Our target is a DUF7768 domain-containing protein: MGIDKFNHEGYSDLTTYEALTNIHREEMAADKKAAYLPLVYVCSPYAGDIETNVKNAKRYSRFAVDENAIPVTPHLLYPQFMDDGNASEREMAMHFNYVLLGKCTEVWVFGGVISRGMAREISVAKKRRMKIRWFTQDLKEVGEYD

Our starting binder is an antibody Fv: VH: QVQLQESGPGLVKPSETLSLTCTVSGFTSRSYNSHWVRQAPGKGLEWLGVIESNGMIEYNTPFTSRLTISVDTSKNQFSLKLSSVTAADTAVYYCARANSLNNYHWGQGTLVTVSS VL: EIVLTQSPDFQSVTPKEKVTITCRASQSVYYALHWYQQKPDQSPKLLIKHADELESGIPSRFSGSGSGTDFTLTINSLEAEDAATYYCQQEESVPLTFGQGTKLEIK

Here is the predicted structure of the unmutated complex.
């Protein structure tokens, strides 16, 4: 909603204009907040049984969508065009993961087994004081894994 | 009260295979990774490899052709075999294990001397 | 391979002094940097994990700081029992690597 400060009847009322502009800003801020979906980093295994881990990562990402979050799941993306067998490319992908993790507001950790890669991601999330939520493989929310 | 103990021969002849076993007790976490590290006399620490509880194995590059790390979960043991040893492989060998929080526990180490 | 360079290699120190040991990584290891103490004929003992997290049972005079490529281990009031060799170790990238070590002796 736009406010035209020249619509007043030949008399400039800056106090009224300022009040209406402030109300409009508050309404816009509320609308933005209501439409906001948190960006969540999906932390789950990839290495090892890759086929199973990818299938599970898709399930976990879908769960985040159903929970009104925007999932960021880099291990569903980068392996499609980066060579996991190349040490330099693995290091580059890990860097990308940390950058994306830093753009997220929350980390959601899935499954009962924490790989070395996941442990590093969790450590970074804790240093950034990000909200961390913990889930079983069956999507039940639990406390931090041991 | 997690305890790790290396065991195996302290003397190995050149060209033979060095074989060590680490026995783990008091460890309760399902998520862990098990390492072998060595230290030549008077030298620093050298990482050899890791086996994770999910079965993933990684070896340090110079050892990929000579090193095998394996597990026996029924005995809470993991093992090291290093083939074709030379005097350069003389070192104290340590086993270590970390849980998912990176709480590392180390064995006391065992000296293996490669000598004819 | 990520090279860790410690400084100094050796330091002779007086009890009660503050001691600072640095570790520089050849590329970023983020927070995946651990500090160990090793006394003669003993296995390494974890002091600090993830750059600044004090391990359970380690005296509060030990602290760690840093991220990325530059890390510091601090002993705020040195005690005689702290005479040892100290190693940093990175866990960001395989192969896992250690610094060359810093030997502390008591004057």
């Amino acid at each position: 909603m736009g406010i035209d400060k020249f619509n007043h009847e030949g008399y400039s009322d800056l106090t009224t204009y300022e009040a209406l502009t402030n109300i409009h800003r508050e309404e816009m801020a509320a609308d933005k907040k209501a439409a906001y979906l948190p960006l969540v980093y999906v932390c789950s295994p990839y290495a090892g049984d890759i086929e199973t881990n990818v299938k599970n990562a898709k399930r976990y990402s879908r769960f985040a969508v159903d929970e009104n979050a925007i999932p960021v799941t880099p291990h569903l993306l980068y392996p499609q065009f980066m060579d996991d067998g190349n040490a330099s490319e693995r290091e580059m992908a890990m860097h990308f993961n940390y950058v994306l993790l830093g753009k997220c507001t929350e980390v959601w950790v899935f499954g009962g087994v924490i790989s070395r890669g996941m442990a590093r991601e969790i450590s970074v999330a804790k240093k950034r004081r990000m909200k961390i939520r913990w889930f079983t493989q069956d999507l039940k929310e639990v406390g931090e894994y041991d | 009260q997690v305890q790790l103990q290396e065991s195996g021969p302290g003397l190995v002849k050149p060209s033979e295979t060095l074989s060590l076993t680490c026995t783990v007790s008091g460890f309760t976490s399902r998520s862990y990774n098990s390492h072998w590290v060595r230290q030549a006399p008077g030298k620093g620490l050298e990482w050899l490899g890791v086996i994770e509880s999910n079965g993933m194995i990684e070896y340090n590059t110079p050892f990929t052709s000579r090193l095998t790390i394996s597990v026996d979960t029924s005995k809470n043991q993991f093992s090291l075999k290093l083939s074709s040893v030379t005097a350069a492989d003389t070192a104290v060998y340590y086993c270590a294990r970390a849980n998912s929080l990176n709480n590392y526990h180390w064995g006391q180490g065992t000296l293996v001397t490669v000598s004819s | 391979e990520i090279v860790l360079t410690q400084s100094p290699d050796f330091q002779s120190v007086t009890p009660k002094e503050k001691v600072t040991i640095t570790c520089r990584a050849s590329q970023s290891v983020y927070y995946a940097l651990h500090w160990y103490q090793q006394k003669p004929d003993q296995s390494p003992k974890l002091l600090i994990k993830h750059a600044d997290e004090l391990e359970s049972g380690i005296p509060s005079r030990f602290s760690g700081s840093g991220s990325g490529t530059d890390f510091t281990l601090t002993i705020n009031s040195l005690e005689a029992e702290d005479a040892a060799t100290y190693y940093c170790q990175q866990e960001e990238s395989v192969p896992l690597t250690f610094g060359q070590g810093t030997k502390l002796e008591i004057k």

Let's look at the site, numbering each chain sequentially rather than by an antibody scheme. The light chain faces target helices carrying E91, H95, Y98, R120 and K127. The heavy chain meets the target loop from G112 to S115, the helical R116 just after it, and other loops at A47, G48 and D146.

All structures and outcomes here are computed, with each verdict resting on a predicted interface rather than an experiment. We compare every mutant with the running best, initially the starting design.

## Heavy-chain S100T

We begin in CDR-H3, where heavy-chain S100T is predicted to be deleterious. The serine rests against target I114 and hydrogen-bonds to the backbone of target D146. Threonine keeps the first contact and loses the second, perhaps because its extra methyl group turns the hydroxyl away. We keep serine.

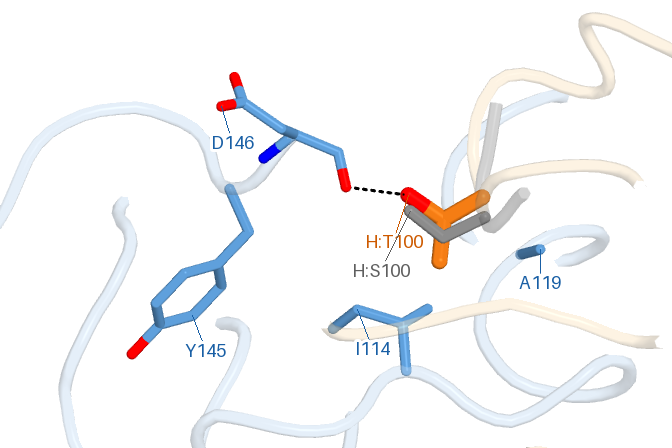
Heavy-chain S100T is shown with target I114, A119, Y145 and D146, with the old side chain gray, the new one orange and target residues blue. Only one of the repeated predictions is pictured each time, with dashes for its possible hydrogen bonds; some don't hold up in repeat predictions, and the text doesn't count them.

## Heavy-chain S100E

At the same position, heavy-chain S100E is expected to be a far weaker binder. Glutamate puts a longer, charged side chain where serine meets target I114 and D146. This mutant cannot be placed reliably on the target, so we have no new contacts to explain the drop.

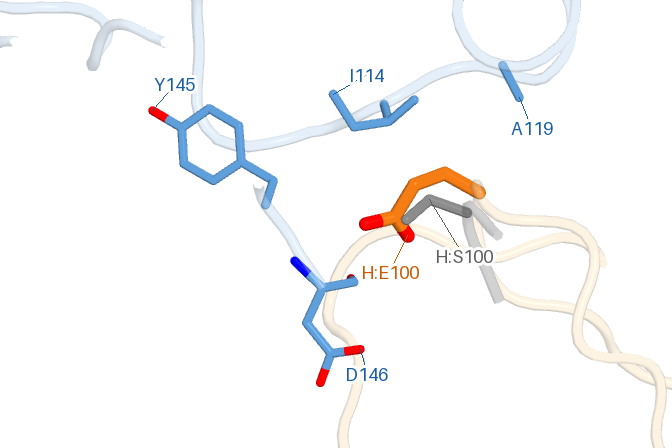
Heavy-chain S100E is laid onto the earlier design's pose, beside target I114, A119, Y145 and D146.

## Heavy-chain R30Y/light-chain L96A

Now take heavy-chain R30Y/light-chain L96A, a pair predicted to be severely damaging. The CDR-H1 arginine only grazes target G112, as the CDR-L3 leucine does target R116. One replacement removes a charge and the other hydrophobic bulk, but with no dependable model of the complex, we cannot say which matters.

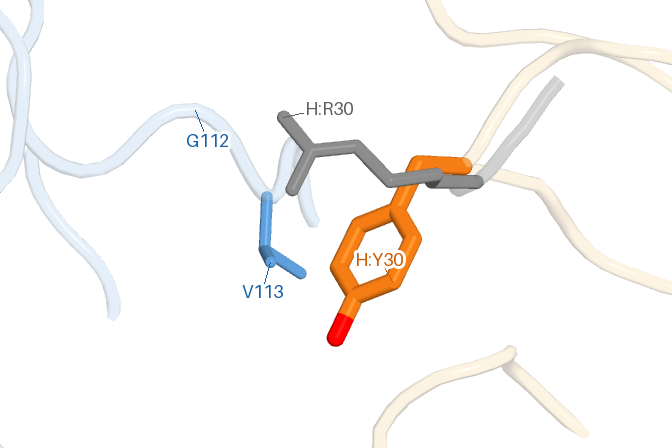
Heavy-chain R30Y appears with target G112 and V113.

## Heavy-chain V50Q/light-chain V94K

Heavy-chain V50Q/light-chain V94K is predicted to be strongly deleterious. These valines, in CDR-H2 and CDR-L3, both lie at the fringe of target R116, and the mutant finds no convincing placement. Lysine might repel that arginine, or both spots might prefer small nonpolar side chains, but we cannot separate the replacements.

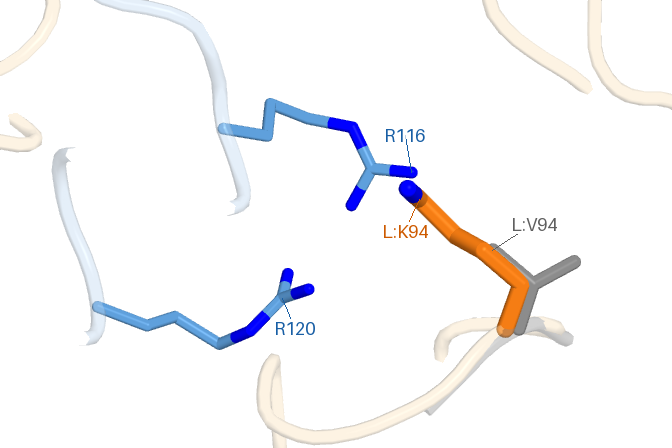
Light-chain V94K is overlaid on the earlier design's pose, near target R116 and R120.

## Light-chain Q27H/E92Q

Light-chain Q27H/E92Q is predicted to be beneficial, and becomes our running best. In CDR-L1, glutamine's hydrogen bond to target E91 gives way to a glancing histidine contact. In CDR-L3, the new glutamine still lies against target Y98 and hydrogen-bonds to it, but being uncharged, it drops the salt bridge to target R120. Heavy-chain S100 also loses its bond to target D146. Notice that these are all losses, so the contacts don't explain the gain, and neither replacement can claim it alone.

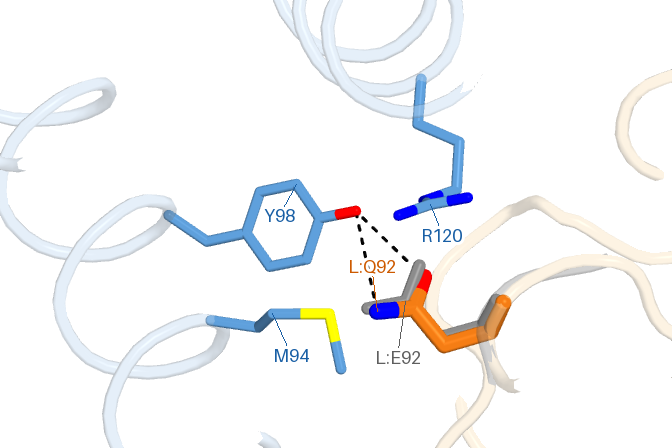
Light-chain E92Q is shown among target M94, Y98 and R120.

## Heavy-chain L101K

With heavy-chain L101K, we expect a stronger binder. This CDR-H3 leucine only brushes target K126 and E144, whereas lysine forms a salt bridge with that glutamate. A flexible side chain with a positive tip plausibly suits this charged patch better than a hydrocarbon does. We carry it forward.

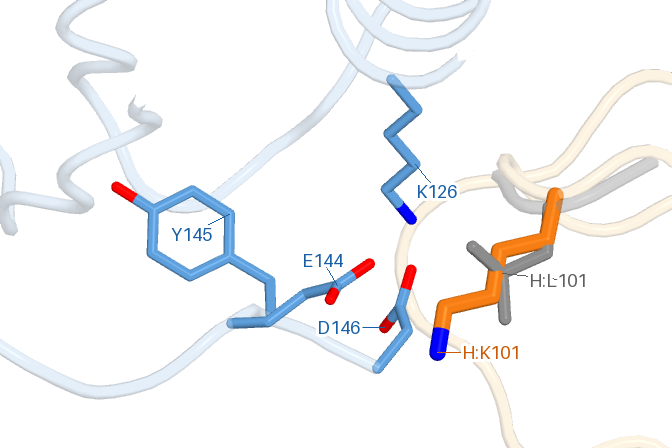
Heavy-chain L101K appears beside target K126, E144, Y145 and D146.

## Heavy-chain S100H

Next door, heavy-chain S100H is predicted to be neutral. Histidine keeps serine's contact with target I114, adds packing against target Y145 and D146, and hydrogen-bonds to the Y145 backbone. Heavy-chain K101 also settles against target E144. However, heavy-chain E52 loses the salt bridge it makes to target R116 in the running best. The changes may cancel, and serine stays.

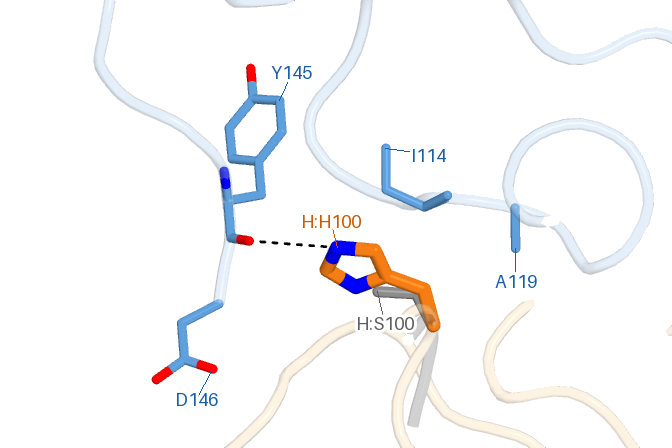
Heavy-chain S100H is drawn with target I114, A119, Y145 and D146.

## Heavy-chain S31H

In CDR-H1, heavy-chain S31H is predicted to be damaging. Serine nestles against target I114 and hydrogen-bonds to its backbone. Histidine instead bonds to the backbone of target G112 and leans on V113. The ring may be too large to sit where serine does, and its new contacts apparently don't compensate.

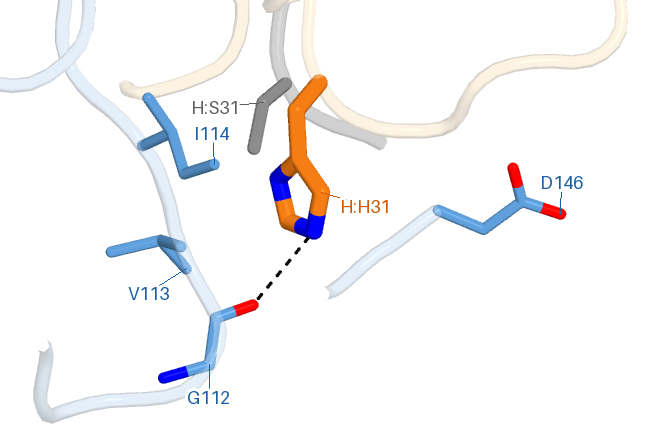
Heavy-chain S31H is shown alongside target G112, V113, I114 and D146.

## Light-chain Y30T/Y31F

The CDR-L1 mutant light-chain Y30T/Y31F is expected to be a weaker binder. Light-chain Y30 hydrogen-bonds to target H95 and lies against target Y98, while threonine only skims target Y98 and V124. Light-chain Q92 loses its hydrogen bond to target Y98 too. The phenylalanine preserves packing against target K127, so we suspect the threonine, though this pair cannot establish that.

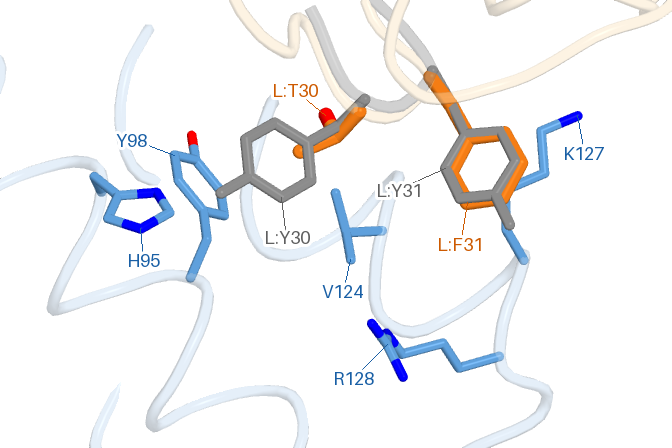
Light-chain Y30T/Y31F appears with target H95, Y98, V124, K127 and R128.

## Light-chain Y30E

A single replacement, light-chain Y30E, is predicted to be deleterious. Glutamate scarcely reaches target Y98 and R128, and the bond to target H95 disappears, as does the one from light-chain Q92 to target Y98. Both mutants here suggest that tyrosine offers something hard to replace: a ring for packing, with a hydroxyl at its far end.

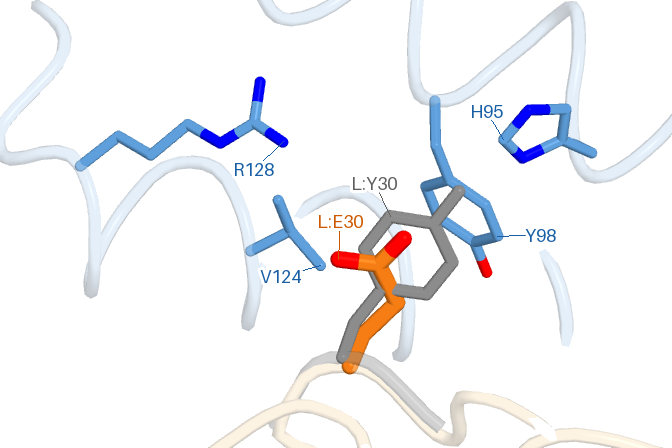
Light-chain Y30E is drawn near target H95, Y98, V124 and R128.

## Heavy-chain S100D

Heavy-chain S100D is predicted to be tolerated, with no clear gain, so we retain serine. Aspartate keeps the contact with target I114. Elsewhere, heavy-chain K101 gains a hydrogen bond to the backbone of target Y145, while heavy-chain E52 loses its salt bridge to target R116, possibly an even trade. Charge alone thus seems a poor explanation for the glutamate result, although the running best has changed since then.

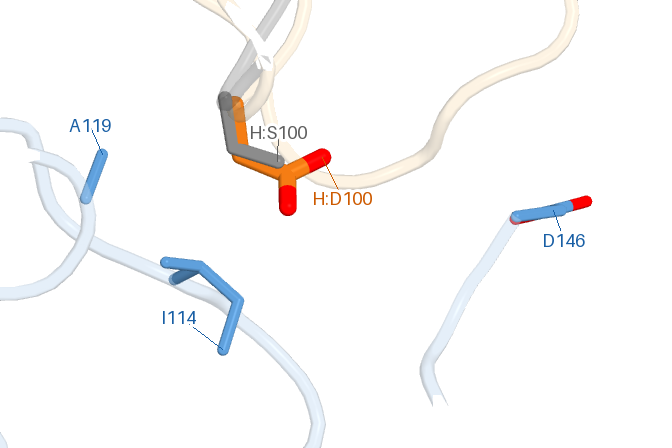
Heavy-chain S100D appears with target I114, A119 and D146.

## Light-chain S28T

For light-chain S28T, the predicted effect is neutral. Neither side chain makes lasting contact with the target from this CDR-L1 position, so an added methyl group presumably has little to influence. The running best is unchanged.

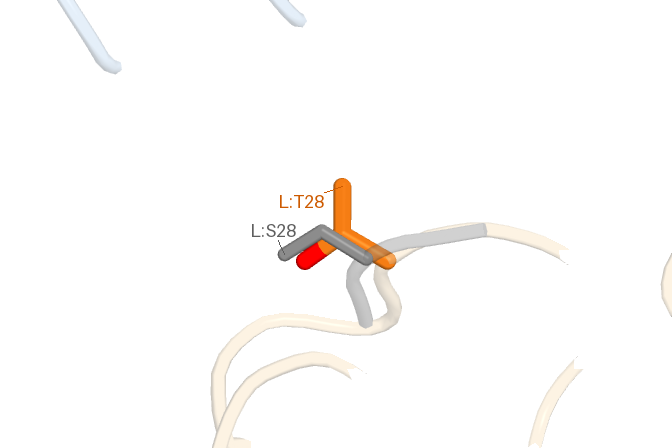
Light-chain S28T is shown with no target residue close enough to draw.

## Heavy-chain N33Y

Heavy-chain N33Y is predicted to be advantageous. From CDR-H1, asparagine packs only against target R116. Tyrosine spreads across target S115, R116 and A119, and hydrogen-bonds to the backbone of target I114 and S115. Its broad ring and polar tip seem well matched to this junction of loop and helix, and it joins the running best.

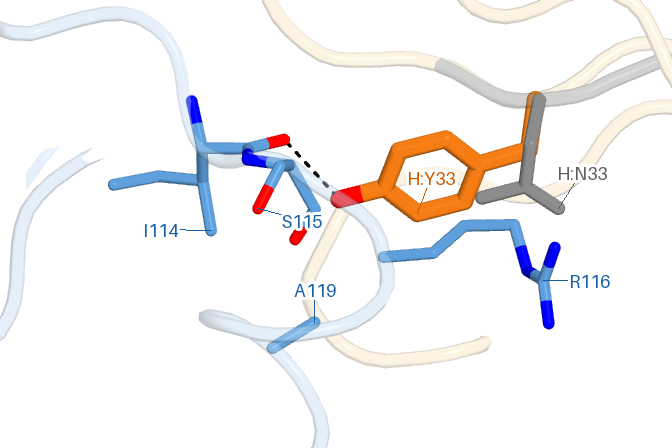
Heavy-chain N33Y is shown with target I114, S115, R116 and A119.

## Light-chain A32K

Back in CDR-L1, light-chain A32K is expected to be a much weaker binder. Alanine has no persistent target contact, and the lysine mutant yields no trustworthy arrangement of the complex. Crowding or repulsion from the target's nearby basic residues is conceivable, but we have no contacts to confirm either.

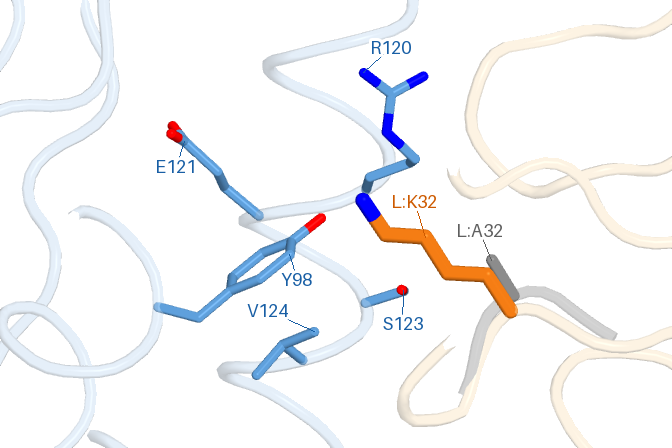
Light-chain A32K is laid onto the earlier design's pose, among target Y98, R120, E121, S123 and V124.

## Heavy-chain Y33R

Heavy-chain Y33R is predicted to be highly damaging. Arginine still touches target R116, but gives up tyrosine's backbone hydrogen bonds and its packing against target S115 and A119. Heavy-chain V50 also loses contact with target R116, although heavy-chain K101 gains packing against target E144. Putting two positive charges side by side may compound the losses.

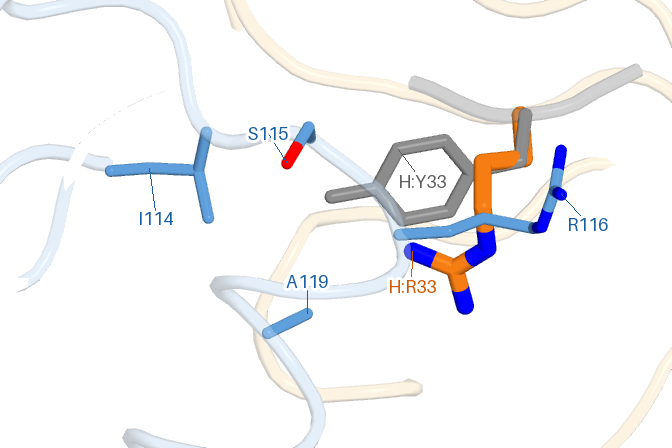
Heavy-chain Y33R appears beside target I114, S115, R116 and A119.

## Heavy-chain Y33Q

From heavy-chain Y33Q, we expect a weaker binder. Like the original asparagine, glutamine packs only against target R116, without tyrosine's bonds to the loop backbone. Polarity alone seems insufficient, though the absence of charge may explain why it costs less than arginine.

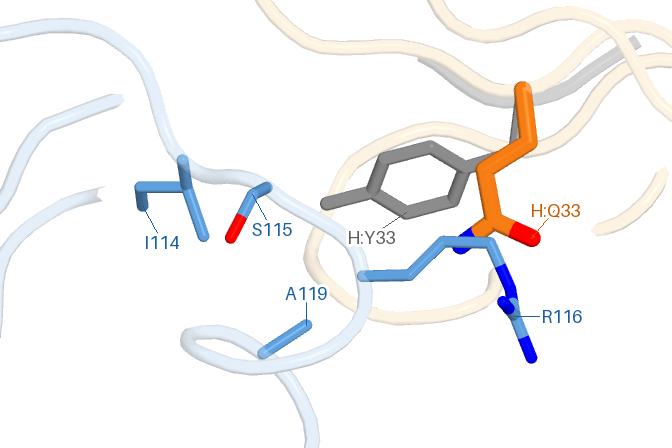
Heavy-chain Y33Q is drawn with target I114, S115, R116 and A119.

## What the predictions favor

Our overall best combines light-chain Q27H/E92Q with heavy-chain N33Y/L101K. Its interface is modelled with confidence, and it is expected to be a far stronger binder than the start.

Here is its sequence: VH: QVQLQESGPGLVKPSETLSLTCTVSGFTSRSYYSHWVRQAPGKGLEWLGVIESNGMIEYNTPFTSRLTISVDTSKNQFSLKLSSVTAADTAVYYCARANSKNNYHWGQGTLVTVSS VL: EIVLTQSPDFQSVTPKEKVTITCRASHSVYYALHWYQQKPDQSPKLLIKHADELESGIPSRFSGSGSGTDFTLTINSLEAEDAATYYCQQEQSVPLTFGQGTKLEIK

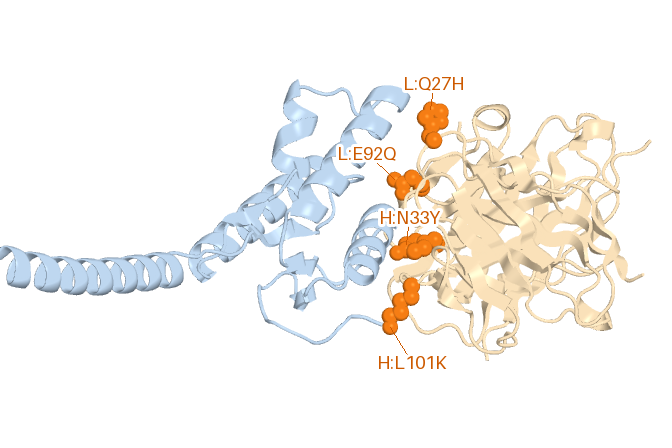
The whole final complex shows the target in pale blue and the binder in pale orange, with side chains that differ from the start as orange spheres.

So what does this target want? On the heavy chain, the predictions favor tyrosine at 33, covering target R116 while bonding to the preceding backbone, and a small serine at 31 against target I114. Heavy-chain V50 and E52 give target R116 nonpolar packing and an opposite charge, and lysine at heavy-chain 101 pairs with target E144. Heavy-chain M56 covers target A47 and G48, though we never vary it.

On the light chain, they favor tyrosine at 30 for target H95 and Y98, and glutamine at 92 for target Y98 and R120, judged only together with histidine at 27. Light-chain Y31, H50, D52 and E53 surround target K127, with the two acids forming salt bridges.

The predictions discourage replacing the tyrosine at heavy-chain 33 or light-chain 30, histidine at heavy-chain 31, lysine at light-chain 32, and both double replacements that span the chains. Heavy-chain 100 calls for care: threonine and glutamate hurt the starting design, while histidine and aspartate are merely tolerated later. Above all, they favor side chains that reach the target's loop backbone and complement its charges without disturbing neighboring contacts.